Student: The target is a DUF190 domain-containing protein from Fusobacteriota: MELKGDYKELRVLFDGSLEEIILDTLKDSDVIKYAIIPKLKVSWQKGIKHLNTHVWPGEDEVLLVIVEKKRCYELVENFSKLKESLDYNITFDISVRALEYINI

The starting antibody Fv, with heavy (HC) and light (LC) chains each numbered sequentially, is: VH: QVQLVQSGAEVKKPGASVKVSCKASGYTFTDYDINWVRQATGQGLEWMGWMNPYYGFLGYAQKFQGRVTMTRNTSISTAYMELSSLRSEDTAVYYCARRDIKRVGGLLYFDIVWGQGTTVTVSS VL: QSVLTQPPSVSAAPGQKVTISCSGSSSRLKYYARYWYQQLPGTAPKLLIYSNNQRSSGIPDRFSGSKSGTSATLGITGLQTGDEADYYCGTPLFSRTYREVFGGGTKLTVL

Predicted starting complex, target first:
Amino acid sequence: MELKGDYKELRVLFDGSLEEIILDTLKDSDVIKYAIIPKLKVSWQKGIKHLNTHVWPGEDEVLLVIVEKKRCYELVENFSKLKESLDYNITFDISVRALEYINI
Amino acid sequence: QVQLVQSGAEVKKPGASVKVSCKASGYTFTDYDINWVRQATGQGLEWMGWMNPYYGFLGYAQKFQGRVTMTRNTSISTAYMELSSLRSEDTAVYYCARRDIKRVGGLLYFDIVWGQGTTVTVSS
Amino acid sequence: QSVLTQPPSVSAAPGQKVTISCSGSSSRLKYYARYWYQQLPGTAPKLLIYSNNQRSSGIPDRFSGSKSGTSATLGITGLQTGDEADYYCGTPLFSRTYREVFGGGTKLTVL
């Protein structure tokens, strides 16, 4: 059996205060199918800014999106542009994983 | 030395098109976005759009949507901006600019390199 | 309505201090960094301040920047006649796509 498609898992680890902006970006990019893992307890190096939160330690979240390779790199560019536009020292880590098998 | 060298001044009639070139040197052209900004005489800066030379992704300011086309030729490290259906209001100096954002010692570093500008005059 | 609003002009004597404001119109601007550019007559803009308060390479420490909420301020002390220029604040803005937004510019006159 030949595996079909060239799909990637896009993963974005972000400061929870950015959830609204992340959701807006997904909507504006016509991404309907996604998962968010909420309320990660984190410990980062000193100086990391947690906007709009009074909880210590800060709460981060992970966005997961499985999409075709070409679409994935378009989303990577969009999230990279968003990251470049934000203030210094905010959690916003973008990674992509290759998938050996999909059934979606 | 990072440089952006733009094509020379242009005089155009209303309704024509203009294509301004921006040749990059001193860095890997495909690693950084090119932005286009214009400035009419006595006016402020007006952002026109950006283009990623590696993938060809781009975004145009809404004001120019439908009239502007940004392209590149990666083999000669050159970006282009073409503005069609020219009007007298399009008389301006047109700049290309490269943005660089990176971390240096844990601090966010930003730099920008501007081309020298290309004067476009639209008159009958 | 402008996204970033600057006063059209400011003036002060040599040796004095001046501040130039840059007021944001939207609460989302609290998330985005401010940049400041100097444009001397007949030249391309030059980066002064990035990331709200970081001086670009070669910029003297008499230039300073700050941001509070949606608003930003450029400060210039020890004014020199060579500081006479147009000053622009800018911000990246991401909504549907990336864009750069400039304030309308402030003409600084050194009397």

Tutor: All structures and binding effects here are computed predictions, not measurements.

Student: LC P92 rests against target S85. True or false: LC P92F weakens predicted binding.

Tutor: True, it weakens. No reliable pose emerges, perhaps because a phenyl ring is too bulky here or the loop needs proline's rigidity.

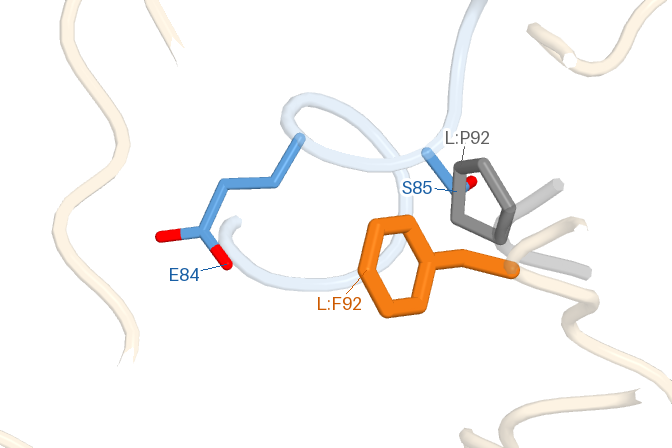
LC P92F beside target E84 and S85, with the old side chain gray, the new one orange and target residues blue. The close-ups each come from a single predicted structure, whose polar contacts are dashed; only those that persist from model to model count as bonds in the text.

Student: HC G106 makes a backbone hydrogen bond to target Y88, LC R28 forms salt bridges with target E20 and D24, and LC Y32 contacts target S85 and L86. True or false: HC G106E + LC R28Y + LC Y32F strengthens predicted binding.

Tutor: True, and this mutant becomes the running best. HC E106 hydrogen-bonds to target N89. LC Y28 hydrogen-bonds to both acids and meets target I21, as LC F94 now does. LC F32 adds target I21 and L82. Better hydrophobic coverage probably helps, though no edit is isolated.

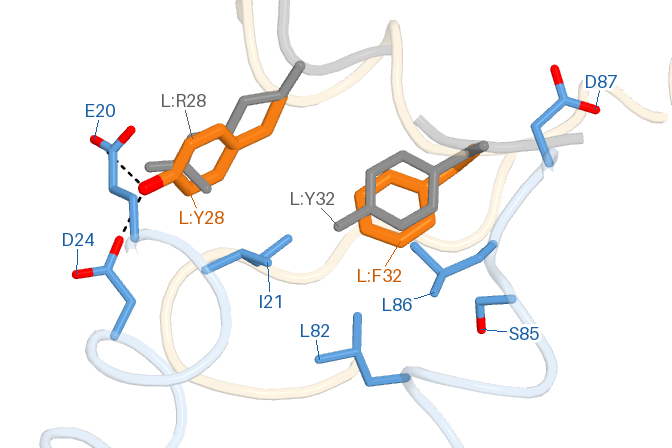
LC Y32F and R28Y among target E20, I21, D24, L82 and L86.

Student: Does LC Y28H, replacing the tyrosine against target E20, I21 and D24, strengthen or weaken the modelled complex?

Tutor: It does neither, so tyrosine stays. Histidine keeps target I21 and the hydrogen bond to D24, suggesting that the E20 contact is dispensable.

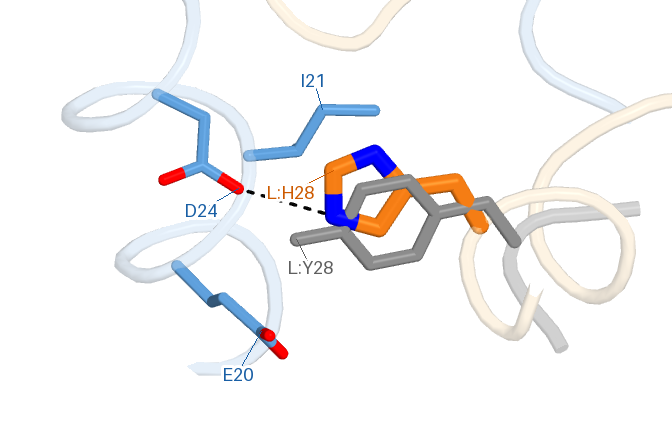
LC Y28H beside target E20, I21 and D24.

Student: HC E106 hydrogen-bonds to target N89. True or false: the reversion HC E106G weakens predicted binding.

Tutor: False; it barely shifts, and glutamate stays. Glycine only grazes target N89, and LC F94 loses target I21. The earlier gain therefore probably comes from the LC pair.

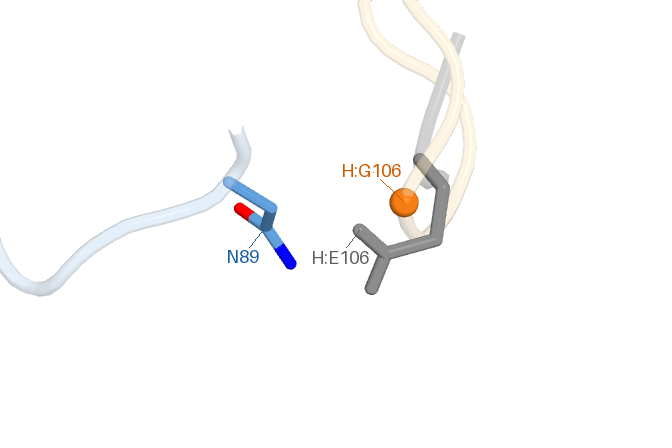
HC E106G beside target N89.

Student: HC D33 forms a salt bridge with target K81 but lies near the like-charged target E77. True or false: HC D33Q strengthens predicted binding.

Tutor: False; it is essentially unchanged, and aspartate stays. Glutamine hydrogen-bonds to target K81, so lost attraction and relieved repulsion may cancel.

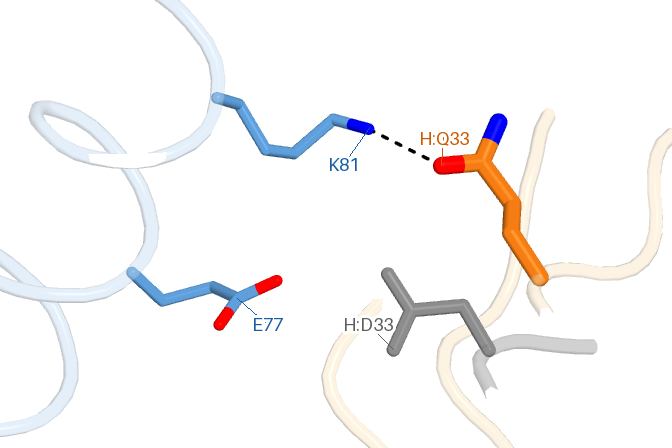
HC D33Q beside target E77 and K81.

Student: HC Y54 has no lasting contact, HC I101 touches target E84, and LC F32 sits among target I21, L82, S85 and L86. Does HC Y54N + HC I101R + LC F32L strengthen or weaken the modelled complex?

Tutor: It weakens it. Without a dependable pose, contacts cannot show which edit is responsible.

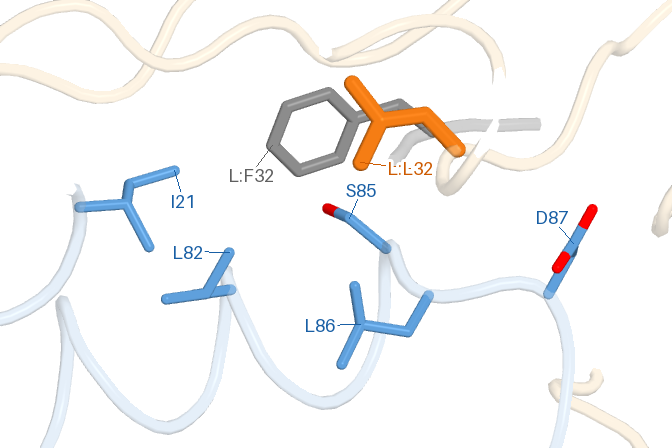
LC F32L among target I21, L82, S85 and L86.

Student: HC W50 contacts target E77 and K81. HC R103 hydrogen-bonds to the target backbone at L86 and Y88, and LC F94 covers target I21, N78, K81 and L82. True or false: HC W50Y + HC R103F + LC F94K weakens predicted binding.

Tutor: True, it weakens. HC Y50 keeps only target K81, and LC K94 only target L82. HC F103 lies against target Y88 and N89 without those hydrogen bonds. Any of these losses could contribute.

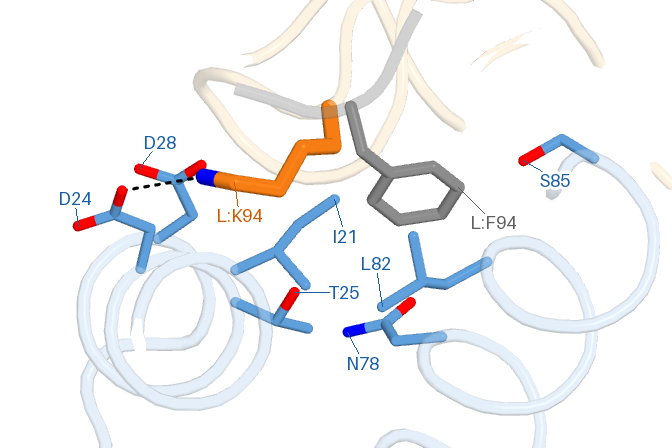
LC F94K near target I21, T25, N78 and L82.

Student: HC F57 lies along target Y73, E74 and E77. LC R96 and T97 touch target D28, with the arginine near the like-charged target K27. True or false: HC F57K + LC R96E + LC T97H strengthens predicted binding.

Tutor: False; it gets weaker. The pose shifts, LC E96 disengages, LC H97 only brushes target D28, and HC D33 and W50 lose target K81. Repulsion may contribute, since HC K57 sits near target R71.

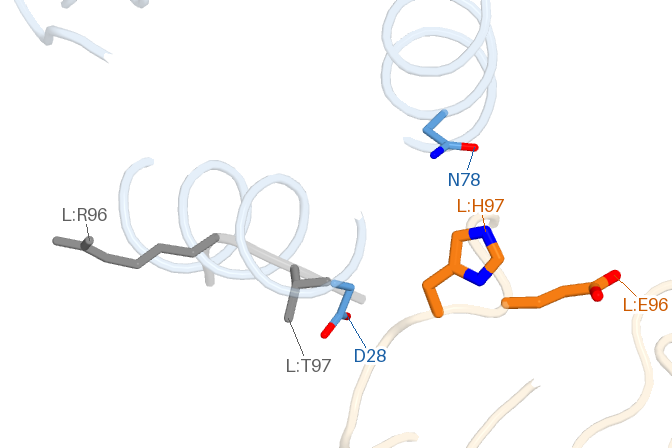
LC R96E and T97H near target D28 and N78, with the old binder overlaid on the new pose.

Student: HC L108 touches target E84. LC Y31 meets target L18 and pairs backbones with target D87, while LC F32 covers the patch around target L82. Does HC L108I + LC Y31L + LC F32V strengthen or weaken the modelled complex?

Tutor: It weakens it. The binder moves, HC I108 meets target Y88, and neither new LC residue holds a contact. The aromatic rings may be what seats this loop.

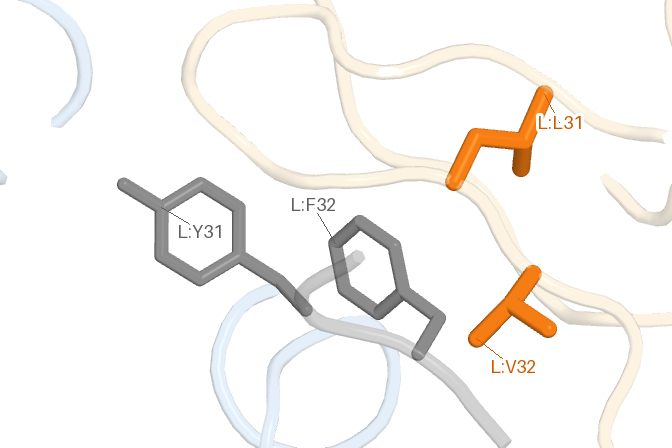
LC Y31L and F32V, with the old binder overlaid on the new pose and no target residue close enough to draw.

Student: HC E106 bonds to target N89, and LC F32 and P92 share contact with target S85. True or false: HC E106Q + LC F32L + LC P92S weakens predicted binding.

Tutor: True, by a large margin, and no trustworthy pose remains. Since HC 106 tolerates glycine, the LC edits are the likelier causes.

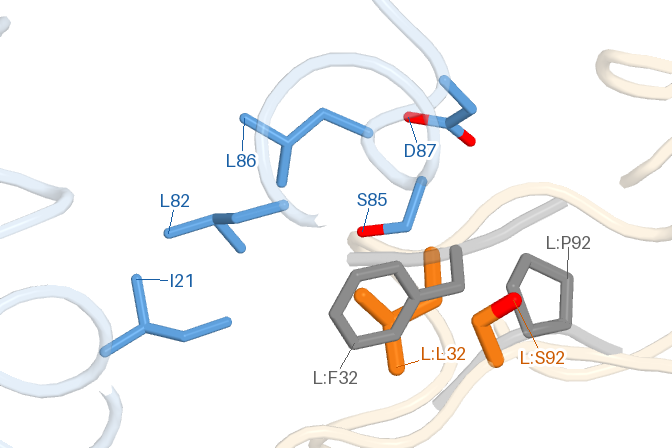
LC F32L and P92S near target I21, L82, S85 and L86.

Student: HC I101 touches target E84, LC Y31 meets target L18 and D87, and LC R96 lies against target D28, near K27. True or false: HC I101R + LC Y31F + LC R96G strengthens predicted binding.

Tutor: True, it improves, giving a new running best. HC R101 hydrogen-bonds to the target backbone at E84 and L86. LC F31 keeps the old contacts and adds target S17, I21 and W56, while LC G96 only skims the surface. New hydrogen bonds, wider packing and less repulsion could each help.

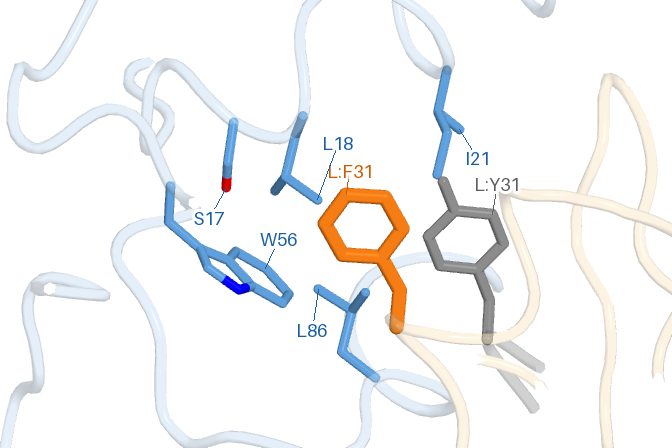
LC Y31F among target S17, L18, I21 and W56.

Student: HC F57 contacts target E77, HC R103 contacts target N89, and LC G96 grazes target D24, T25 and D28. Does HC F57W + HC R103M + LC G96Q strengthen or weaken the modelled complex?

Tutor: It weakens it. HC W57 keeps target E77 and LC Q96 meets target D28, but HC M103 disengages and LC Y28 loses its packing against target D24. Those losses may outweigh the added contact.

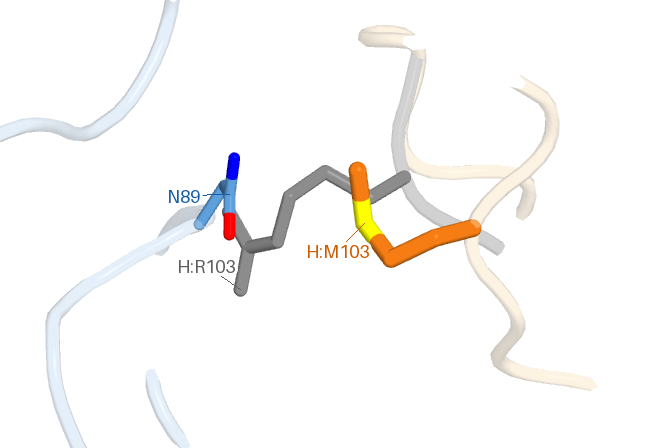
HC R103M near target N89, with the old binder overlaid on the new pose.

Student: In the running best, HC E106 touches target G47 and K49, LC K30 touches target W56, and LC F32 covers target L82, S85 and L86. True or false: HC E106G + LC K30G + LC F32L weakens predicted binding.

Tutor: True, it becomes much weaker. Neither glycine holds a contact, and leucine scarcely reaches target L82. Lost packing and looser loops are plausible causes.

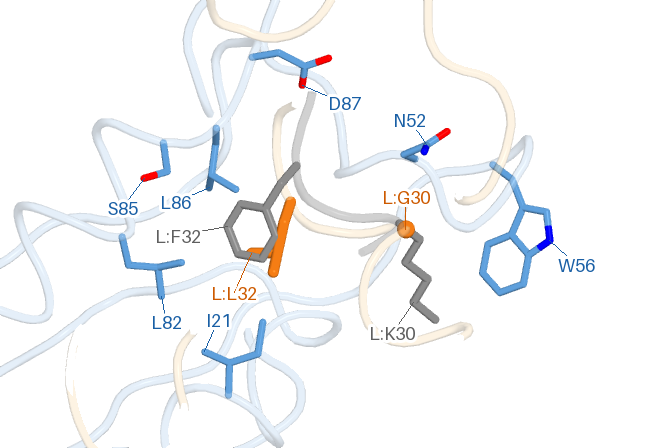
LC F32L and K30G near target W56, L82, S85 and L86.

Student: True or false: LC F32L alone, replacing the ring against target L82, S85 and L86, strengthens predicted binding.

Tutor: False; it gets weaker. Leucine keeps only target S85, and the neighbouring LC F31 loses target I21. Hydrophobicity alone seems insufficient without the ring's reach and flat face.

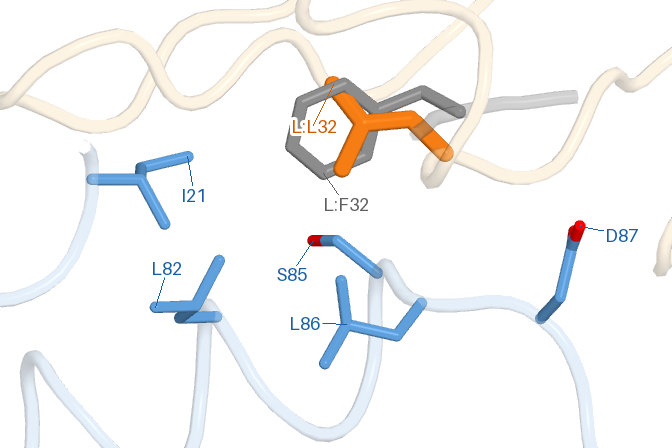
LC F32L among target I21, L82, S85 and L86.

Student: LC N52 hydrogen-bonds to target D87. Does LC N52Y strengthen or weaken the modelled complex?

Tutor: It weakens it. Tyrosine leans on target D87 without the hydrogen bond, and contacts elsewhere rearrange. A compact donor probably suits this carboxylate better.

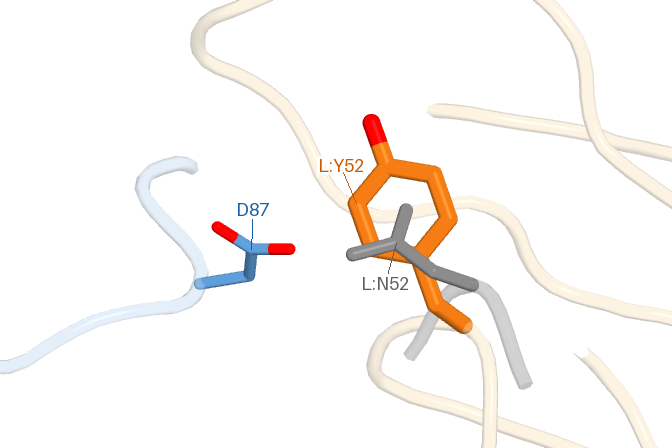
LC N52Y beside target D87.

Student: HC F57 touches target E77, LC Y28 meets target E20, I21 and D24, and LC F32 covers target L82, S85 and L86. True or false: HC F57N + LC Y28S + LC F32W weakens predicted binding.

Tutor: True, sharply, and the pose is uncertain. Removing two rings while enlarging another may spoil the fit, but tryptophan cannot be singled out.

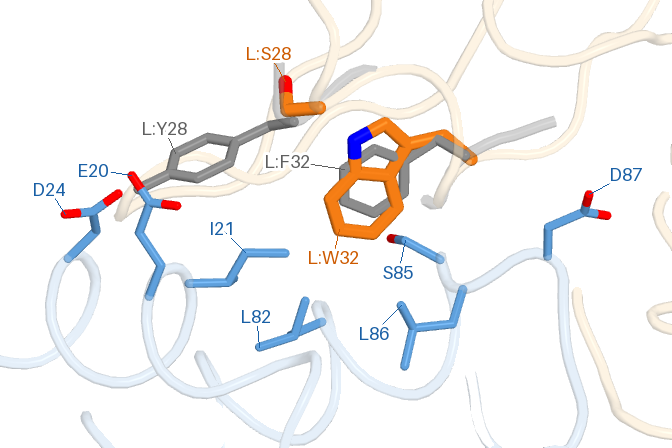
LC F32W and Y28S near target E20, I21, D24, L82 and L86.

Student: HC Y55 has no lasting target contact. True or false: HC Y55S strengthens predicted binding.

Tutor: True, and this mutant becomes the running best. Serine hydrogen-bonds to target E77, as HC N52 now does, and HC F57 gains target E74 and N78. The smaller side chain probably lets the loop settle against the helix.

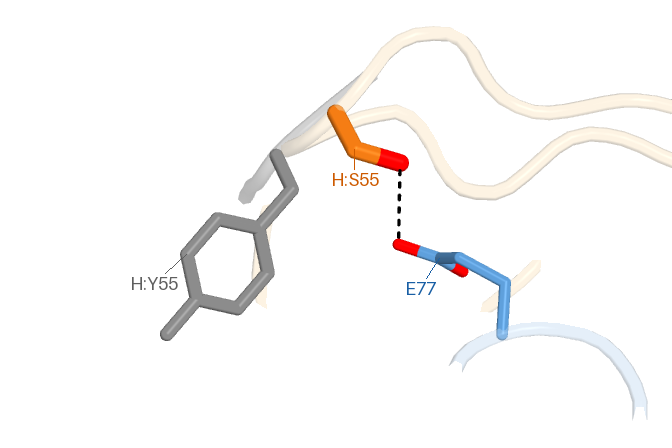
HC Y55S beside target E77.

Student: LC K30 now makes a backbone hydrogen bond to target Y88. LC F31 meets target S17, L18, I21 and D87, and LC F32 covers target L82, S85 and L86. Does LC K30G + LC F31H + LC F32L strengthen or weaken the modelled complex?

Tutor: It weakens it greatly. Glycine loses the bond to target Y88. Histidine hydrogen-bonds to target S17 and reaches I90 but loses I21, while leucine makes only glancing contacts. Leucine is unfavorable alone, and the other edits may compound that.

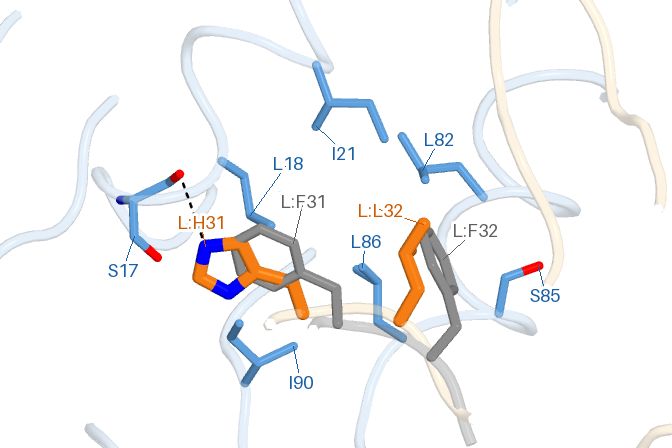
LC F31H and F32L among target S17, L18, I21, L82 and I90.

Student: Which design is best overall?

Tutor: The one carrying HC Y55S + HC I101R + HC G106E + LC R28Y + LC Y31F + LC Y32F + LC R96G. Its predicted binding is far better than the start's, with moderate confidence in the interface. Its sequence is: VH: QVQLVQSGAEVKKPGASVKVSCKASGYTFTDYDINWVRQATGQGLEWMGWMNPYSGFLGYAQKFQGRVTMTRNTSISTAYMELSSLRSEDTAVYYCARRDRKRVGELLYFDIVWGQGTTVTVSS VL: QSVLTQPPSVSAAPGQKVTISCSGSSSYLKFFARYWYQQLPGTAPKLLIYSNNQRSSGIPDRFSGSKSGTSATLGITGLQTGDEADYYCGTPLFSGTYREVFGGGTKLTVL

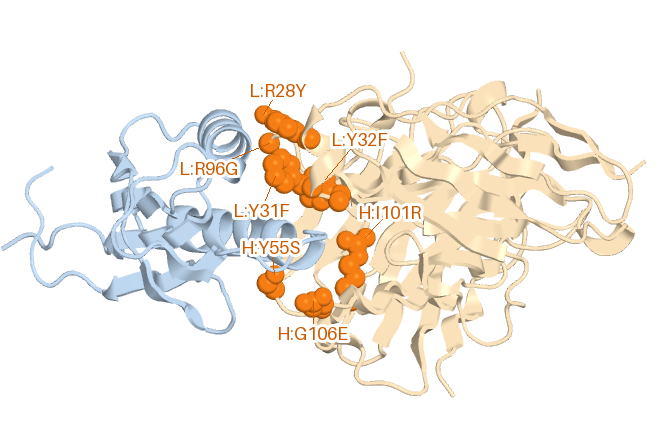
The whole final complex, with the target pale blue, the binder pale orange and side chains that differ from the start as orange spheres.

Student: What does this target want from a binder?

Tutor: The predictions favor aromatic rings at LC 28, 31 and 32, covering target L18, I21, L82 and L86. Phenylalanine over leucine at LC 32 has the most direct support. LC 28 accepts tyrosine or histidine, both hydrogen-bonding to target D24, while support for LC F31 comes only from combined edits. HC W50, HC F57 and LC F94 add rings along the target helix from E74 to L82, and HC R103 reaches target Y88 and N89, though none is edited alone.

For the target's acids, the predictions favor small hydrogen-bond donors: HC S55 and N52 at target E77, and LC N52 at target D87. HC 33 and 106 appear more tolerant. They disfavor bulky rings at LC 52 and 92, and combinations that replace the interface's aromatic residues with smaller or charged ones.